# Shaping a minibinder against a Pediococcus DUF806 protein

The target is a DUF806 family protein from Pediococcus, or possibly one domain of it.

Target sequence: MSANALQKLIKNNLTGINAKNVYAFSINSGNVSLTDPVFLVTEILFSPSDYGGDQYNSMNEKLQVQIYYSDTTQINAEKLESDFLKLLKQNNYLVFDISGHEAVPETKTLVITYKFNHIKEI

The starting design is a helical minibinder of 90 residues: SDEEFILRLLQRILDAKDKDKKKVINEMFEEVKESGMSEELKILVGIMLDNLRSNDAEMIRFVAEKFYIANKKVYEKKEKEKKKKGGHHH

Predicted starting complex, target first:
Amino acid sequence: MSANALQKLIKNNLTGINAKNVYAFSINSGNVSLTDPVFLVTEILFSPSDYGGDQYNSMNEKLQVQIYYSDTTQINAEKLESDFLKLLKQNNYLVFDISGHEAVPETKTLVITYKFNHIKEI
Amino acid sequence: SDEEFILRLLQRILDAKDKDKKKVINEMFEEVKESGMSEELKILVGIMLDNLRSNDAEMIRFVAEKFYIANKKVYEKKEKEKKKKGGHHH
Repeated sequence: MSANALQKLIKNNLTGINAKNVYAFSINSGNVSLTDPVFLVTEILFSPSDYGGDQYNSMNEKLQVQIYYSDTTQINAEKLESDFLKLLKQNNYLVFDISGHEAVPETKTLVITYKFNHIKEI
Repeated sequence: SDEEFILRLLQRILDAKDKDKKKVINEMFEEVKESGMSEELKILVGIMLDNLRSNDAEMIRFVAEKFYIANKKVYEKKEKEKKKKGGHHH
């Protein structure tokens, strides 16, 4: 549900990416392009800190987006990540955690992890 | 099939004790590397495994359940499509 909505937002609106490289949980045996960044969109389960009000719990969603870069990816990551955060903020996805770029030796990739609160208007 | 392999990996993660799930996931990367999947799919499965192990140990079960449900849904849809194409429509 929530991950699919964010997946569609990224696929349809973020420039300079390959829309086929944007995934939400289901990693289908689809055809990923290793020369483009890969986006994995997932959902974060409830935080106990959200108990402050019943309305806030029913209005808040927490989502995670990881962006993976291989050694063949030839995109300006700084610009992409800036555009990505701007797009999400414009759509009420408010970042609360950013991991920095970390190596994943097993896949020979570099990953950055973003976590968002999404506030849906009733 | 590749989809069945992915589902078996997720089931093994779910079956492991929560405190052992990260260890099980870490061991799976070599299994994926040695599999017969395409290099593209090996990367996607590796990305899924990396996502799973990045969670707190007590949360991996819930995230793995979501991966399992989503990937099983795709597998079942593909299996239904195979049956329709192979079925008699006369």

The target's site centers on strands carrying Tyr23, Val38, Leu40, Thr42, Glu43, Gln64, Gln66, Tyr68, Val104 and Val111. Around them lie loop residues, including Phe25 to Asn28, Val32, Leu34, Ile44 and Leu45, and a helical segment with Glu106 and Thr107. The binder meets this surface mainly with helices 3 and 4.

All structures and outcomes here are computed, with predicted complexes judged at their interface, and none is measured. Each candidate makes one change to the parent sequence, the best design so far, and is compared with it.

## The strand face and its borders

The first candidate is Ile47Leu, in helix 3, where the binder's isoleucine rests against the target's Val38, Leu40 and Tyr68. It is about as good a predicted binder as the parent sequence, which stays in place. Leucine keeps Val38 and Tyr68 but trades Leu40 for Thr107, and a few contacts elsewhere lapse. This hydrophobic patch seems to accept either branching pattern.

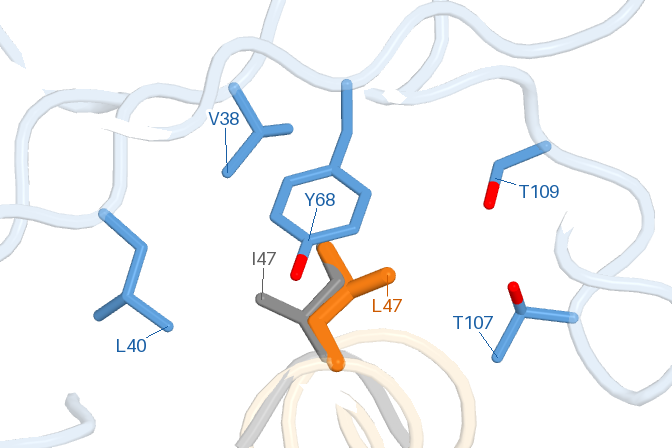
Ile47Leu, with the old side chain in gray, the new one in orange, and the target's Val38, Leu40, Tyr68 and Thr107 in blue. Each close-up shows one of several predicted models, with close polar atoms joined by dashes; the discussion ignores those that don't recur across predictions.

Phe29His changes a helix 2 ring that lies against the target's Glu106. The result is a poorer predicted binder, and it is set aside. Histidine still reaches Glu106, but the binder's Asp50 loses its packing against target Tyr68, and its Phe67 loses target Leu40. The smaller, more polar ring may support the neighboring helices less well.

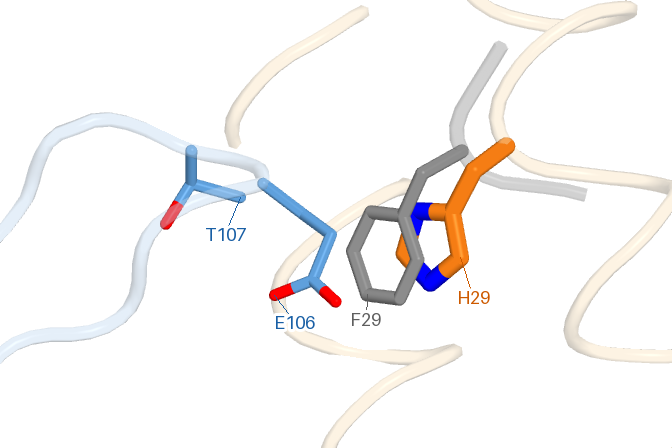
Phe29His beside the target's Glu106 and Thr107.

Back in helix 3, Leu44Arg replaces a leucine nestled among the target's Tyr23, Ile27 and Val32. This candidate is a far poorer predicted binder and is dropped. Arginine retains only Val32, and the binder's adjacent Val45 also parts from Ile27. The likely trouble is that a long, charged side chain cannot fill a greasy hollow as leucine does, and burying its charge would be costly.

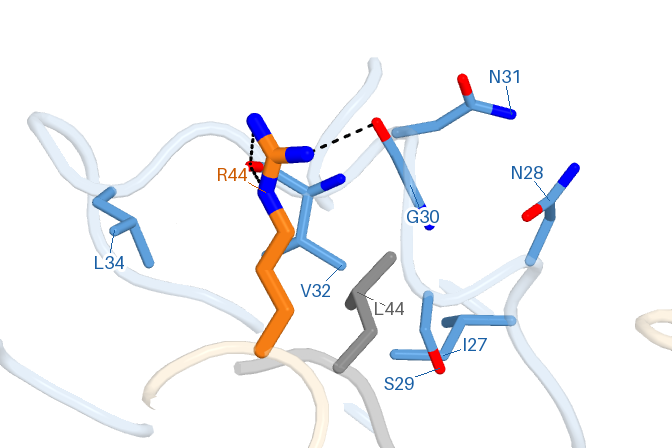
Leu44Arg with the target's loop from Ile27 to Leu34.

One turn away, Glu40Leu removes an acid that leans on the target's Val32. It too is a poorer predicted binder, so the parent sequence stands. Leucine touches both Val32 and Leu34 on the target, while the binder's Val45 and Asp50 lose packing against target Ile27 and Tyr68. Extra hydrophobic contact at the rim may come at the expense of how the rest of the helix sits.

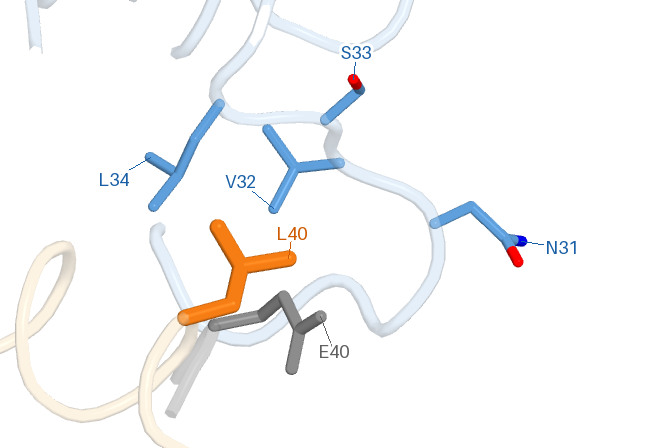
Glu40Leu near the target's Val32 and Leu34.

In helix 4, Lys66Gly takes away a lysine that lies along the target's Phe25 and forms a salt bridge with its Glu43. Predicted binding is poorer, and the lysine is kept. Glycine only grazes Phe25 and cannot pair with the acid. The binder's Met59 picks up target Ile44, but its Asn51 loses a hydrogen bond to target Thr42. Lost packing, lost charge pairing and glycine's tendency to loosen a helix could all contribute.

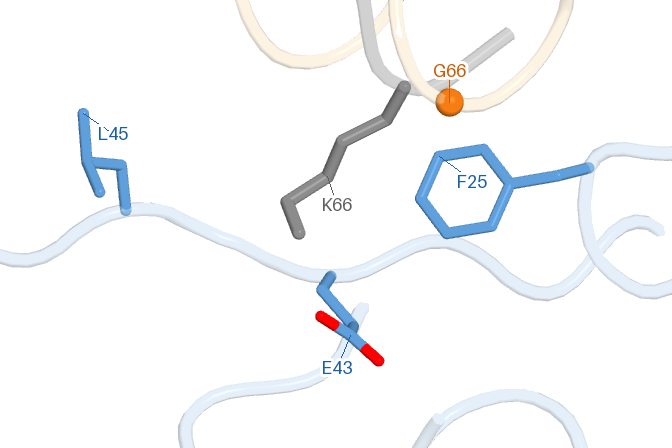
Lys66Gly with the target's Phe25, Glu43 and Leu45.

Ile43Val shortens a helix 3 side chain that touches the target's Leu34 and Thr107. This candidate is a better predicted binder and becomes the parent sequence. Valine keeps Leu34 and gives up Thr107. The contacts alone do not explain the gain, though one methylene less may let the helix settle more comfortably.

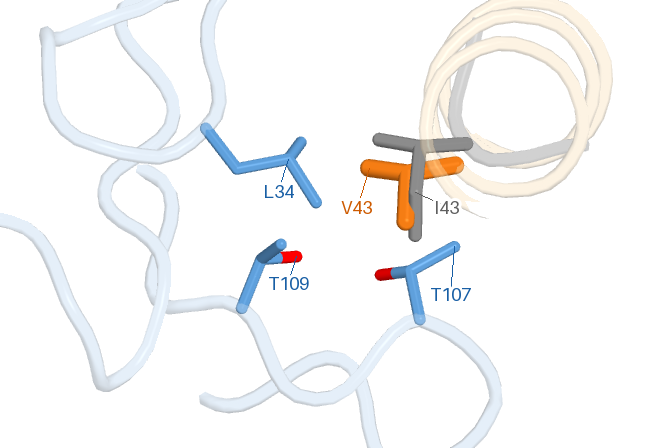
Ile43Val with the target's Leu34, Thr107 and Thr109.

Asp50Glu lengthens a helix 3 acid that hydrogen bonds to the target's Tyr68 and sits against both that ring and Val104. Predicted binding is essentially unchanged, and aspartate stays. Glutamate holds on to Val104 alone, which suggests that the bond to Tyr68 is dispensable when a similar acid occupies the position.

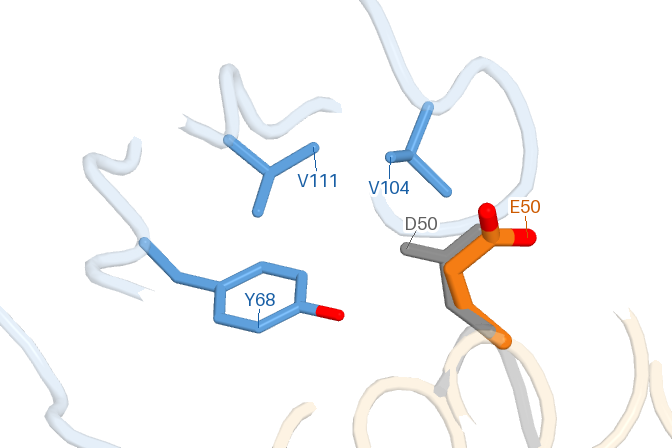
Asp50Glu with the target's Tyr68, Val104 and Val111.

## Around the target's Phe25 and Ile27

Asn71His alters a helix 4 amide that hydrogen bonds to the target's backbone at Phe25 and Ile27. The candidate is a poorer predicted binder and goes no further. Histidine lies against Ser26 and Ile27 and keeps the Ile27 bond, but the one to Phe25 is gone, as is a contact between binder Ile6 and target Ile27. A compact amide, able to donate and accept at once, probably matches this backbone better than a ring can.

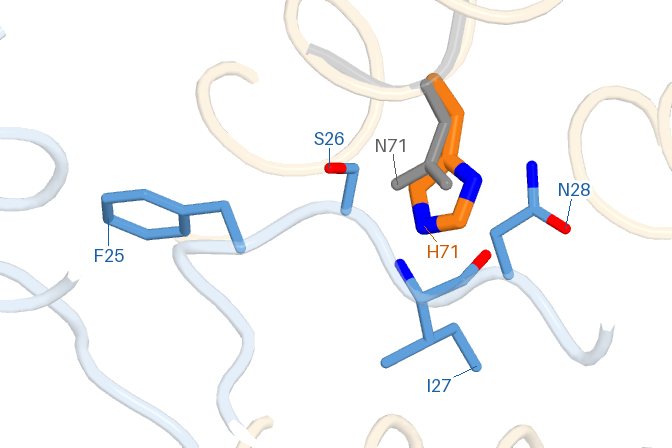
Asn71His along the target's Phe25, Ser26, Ile27 and Asn28.

Met48Phe puts a ring where a helix 3 methionine touches the target's Ile27. It comes out level with the parent sequence as a predicted binder and is not adopted. Phenylalanine spreads across the target's Tyr23, Phe25, Ile27 and Leu40, but the binder's Phe67 loses its own hold on Leu40. The new ring may largely be claiming surface that a neighbor already covered.

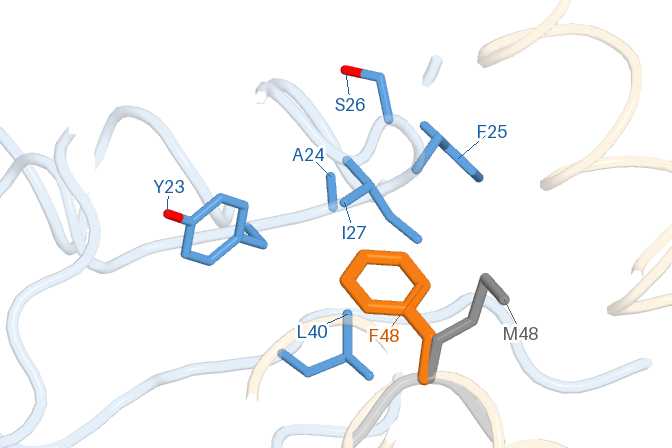
Met48Phe among the target's Tyr23, Phe25, Ile27 and Leu40.

## The edge from the target's Glu43 to Leu45

Met59Gln changes a helix 4 methionine that rests on the target's Leu45. This is a better predicted binder, and it takes over as the parent sequence, carrying Ile43Val with it. Glutamine hydrogen bonds to the target's backbone at Glu43 and Leu45 and lies against Ile44. Nearby, the binder's Glu58 gains Leu45, and its Phe62 and Lys66 gain packing against Glu43, although Ile6 loses Ile27. The amide likely satisfies exposed backbone groups that methionine could not, drawing this edge closer.

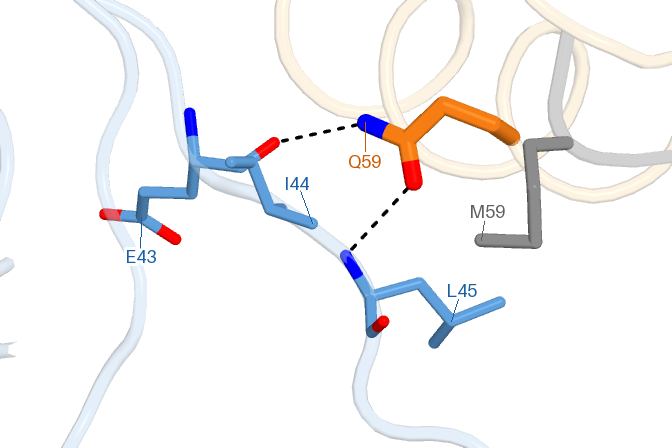
Met59Gln with the target's Glu43, Ile44 and Leu45.

## The binder's periphery

Asn55Gln falls in the loop between helices 3 and 4, where asparagine has no lasting contact with the target. The candidate is neither a better nor a poorer predicted binder, and asparagine remains. Glutamine finds no steady partner either, as might be expected for so modest a change away from the site.

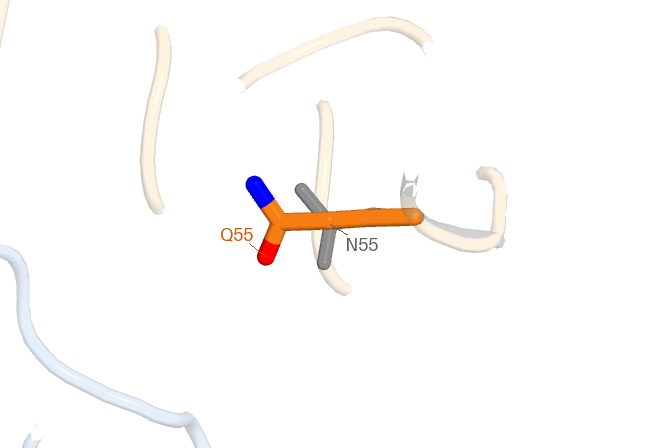
Asn55Gln, with no target residue near enough to draw.

Lys85Ser lies at the far end of helix 4, where the lysine makes no consistent target contact. Predicted binding holds steady, and the change is left out. Serine is equally detached. The binder's Asn71 gains a contact with target Ser26, but nothing obvious links that to this distant position.

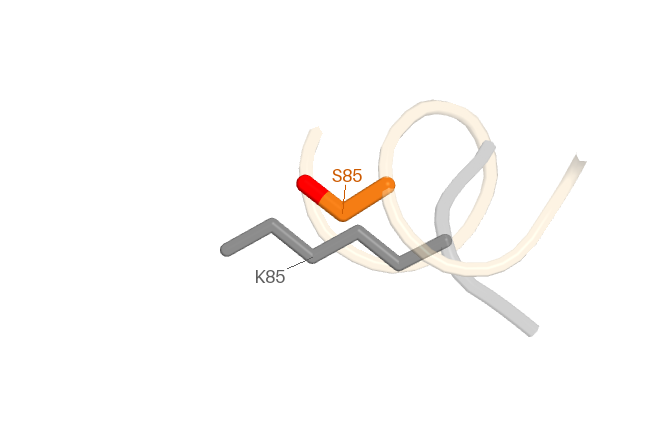
Lys85Ser, with the old binder laid onto the new pose and no target residue near enough to draw.

## The flanks at the target's Thr107 and Asn28

Gly46Met adds a side chain to helix 3 where glycine just brushes the target's Thr107. The result is a comparable predicted binder, so the parent sequence is retained. Methionine reaches the target's Glu106 and Thr107, while the binder's Lys33 and Ile6 gain target Glu106 and Ile27, respectively. There appears to be room here, but covering these polar residues may bring little reward.

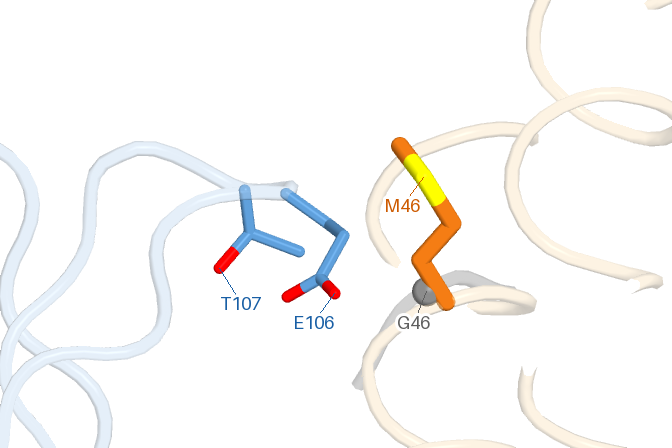
Gly46Met beside the target's Glu106 and Thr107.

Glu3Ser shortens a helix 1 glutamate that, in the current parent sequence, lies against the target's Asn28. Predicted binding is much the same, and glutamate stays. Serine makes a hydrogen bond to Asn28, but at the rim such a bond probably does little more than replace one with water.

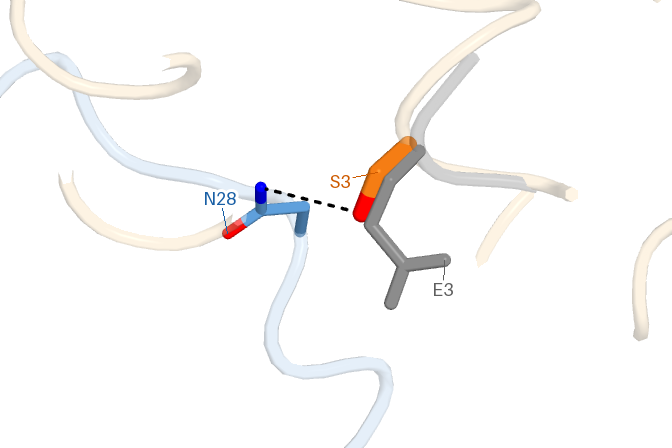
Glu3Ser next to the target's Asn28.

Glu3Tyr exchanges that same glutamate, with its Asn28 contact, for an aromatic ring. It is an equivalent predicted binder and is not carried forward. Tyrosine only skims the target's Ile27, Asn28 and Ser29, while the binder's Asn71 gains target Ser26. With acidic, small and aromatic side chains faring alike, this position seems to contribute little.

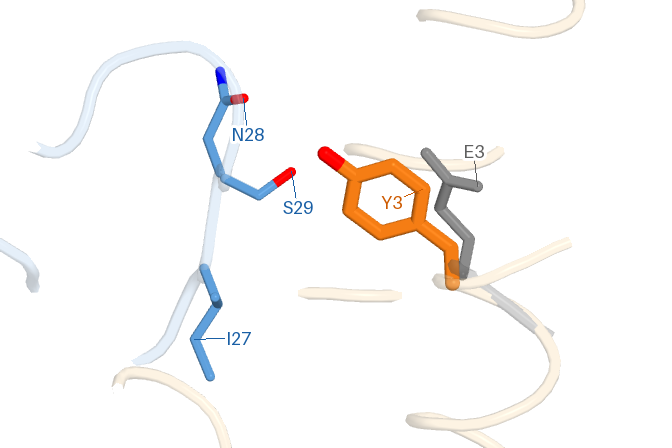
Glu3Tyr near the target's Ile27, Asn28 and Ser29.

Val45Ala trims a helix 3 valine that by now makes only glancing contact with the target's Ile27. The candidate matches the parent sequence as a predicted binder, and valine is kept. Alanine is just as marginal, while the binder's Ile6 gains Ile27 and its Asn71 gains packing against target Ser26 and Asn28. The valine's extra bulk apparently adds little to the interface.

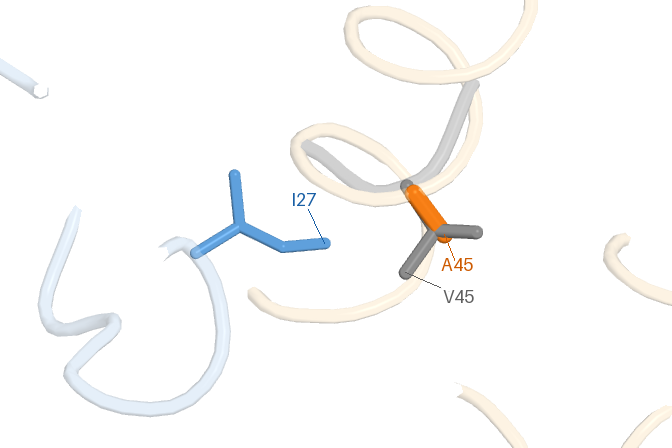
Val45Ala beside the target's Ile27.

## What the target asks of a binder

The best design overall is Ile43Val/Met59Gln. It is a far better predicted binder than the starting design, and its interface is modelled with confidence.

Final sequence: SDEEFILRLLQRILDAKDKDKKKVINEMFEEVKESGMSEELKVLVGIMLDNLRSNDAEQIRFVAEKFYIANKKVYEKKEKEKKKKGGHHH

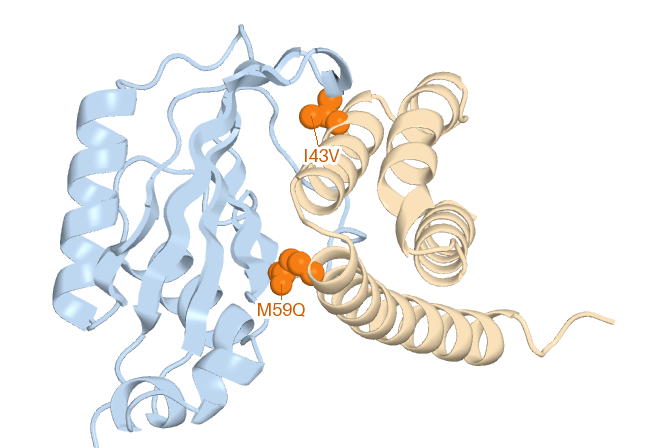
The final complex, with the target in pale blue, the binder in pale orange, and the side chains of Ile43Val/Met59Gln as orange spheres.

The predictions favor a hydrophobic center on helix 3. The binder's Leu44 fills the hollow between target Tyr23, Ile27 and Val32, and a small branched valine at binder position 43 meets target Leu34. Binder position 47 takes isoleucine or leucine over the strands, and position 48 takes methionine or phenylalanine. In helix 2, phenylalanine is preferred to histidine at position 29.

Along helix 4, they favor amides facing the target's backbone: Gln59 at the Glu43 to Leu45 edge, and Asn71 at the Phe25 to Asn28 loop. Between them, the binder's Lys66 offers both a nonpolar stem for target Phe25 and a charge for target Glu43. The binder's Asn51, Arg53, Phe62 and Phe67 also engage the site, but they are never varied, so their importance is untested.

Above all, the predictions argue against arginine at binder position 44, and also against glycine at 66, histidine at 71 and leucine at 40. Positions 3, 45, 46, 50, 55 and 85 tolerate the changes tried. Simply touching more of this target does not reliably improve predicted binding, which instead seems to reward a comfortable hydrophobic fit bordered by well-placed bonds to the backbone.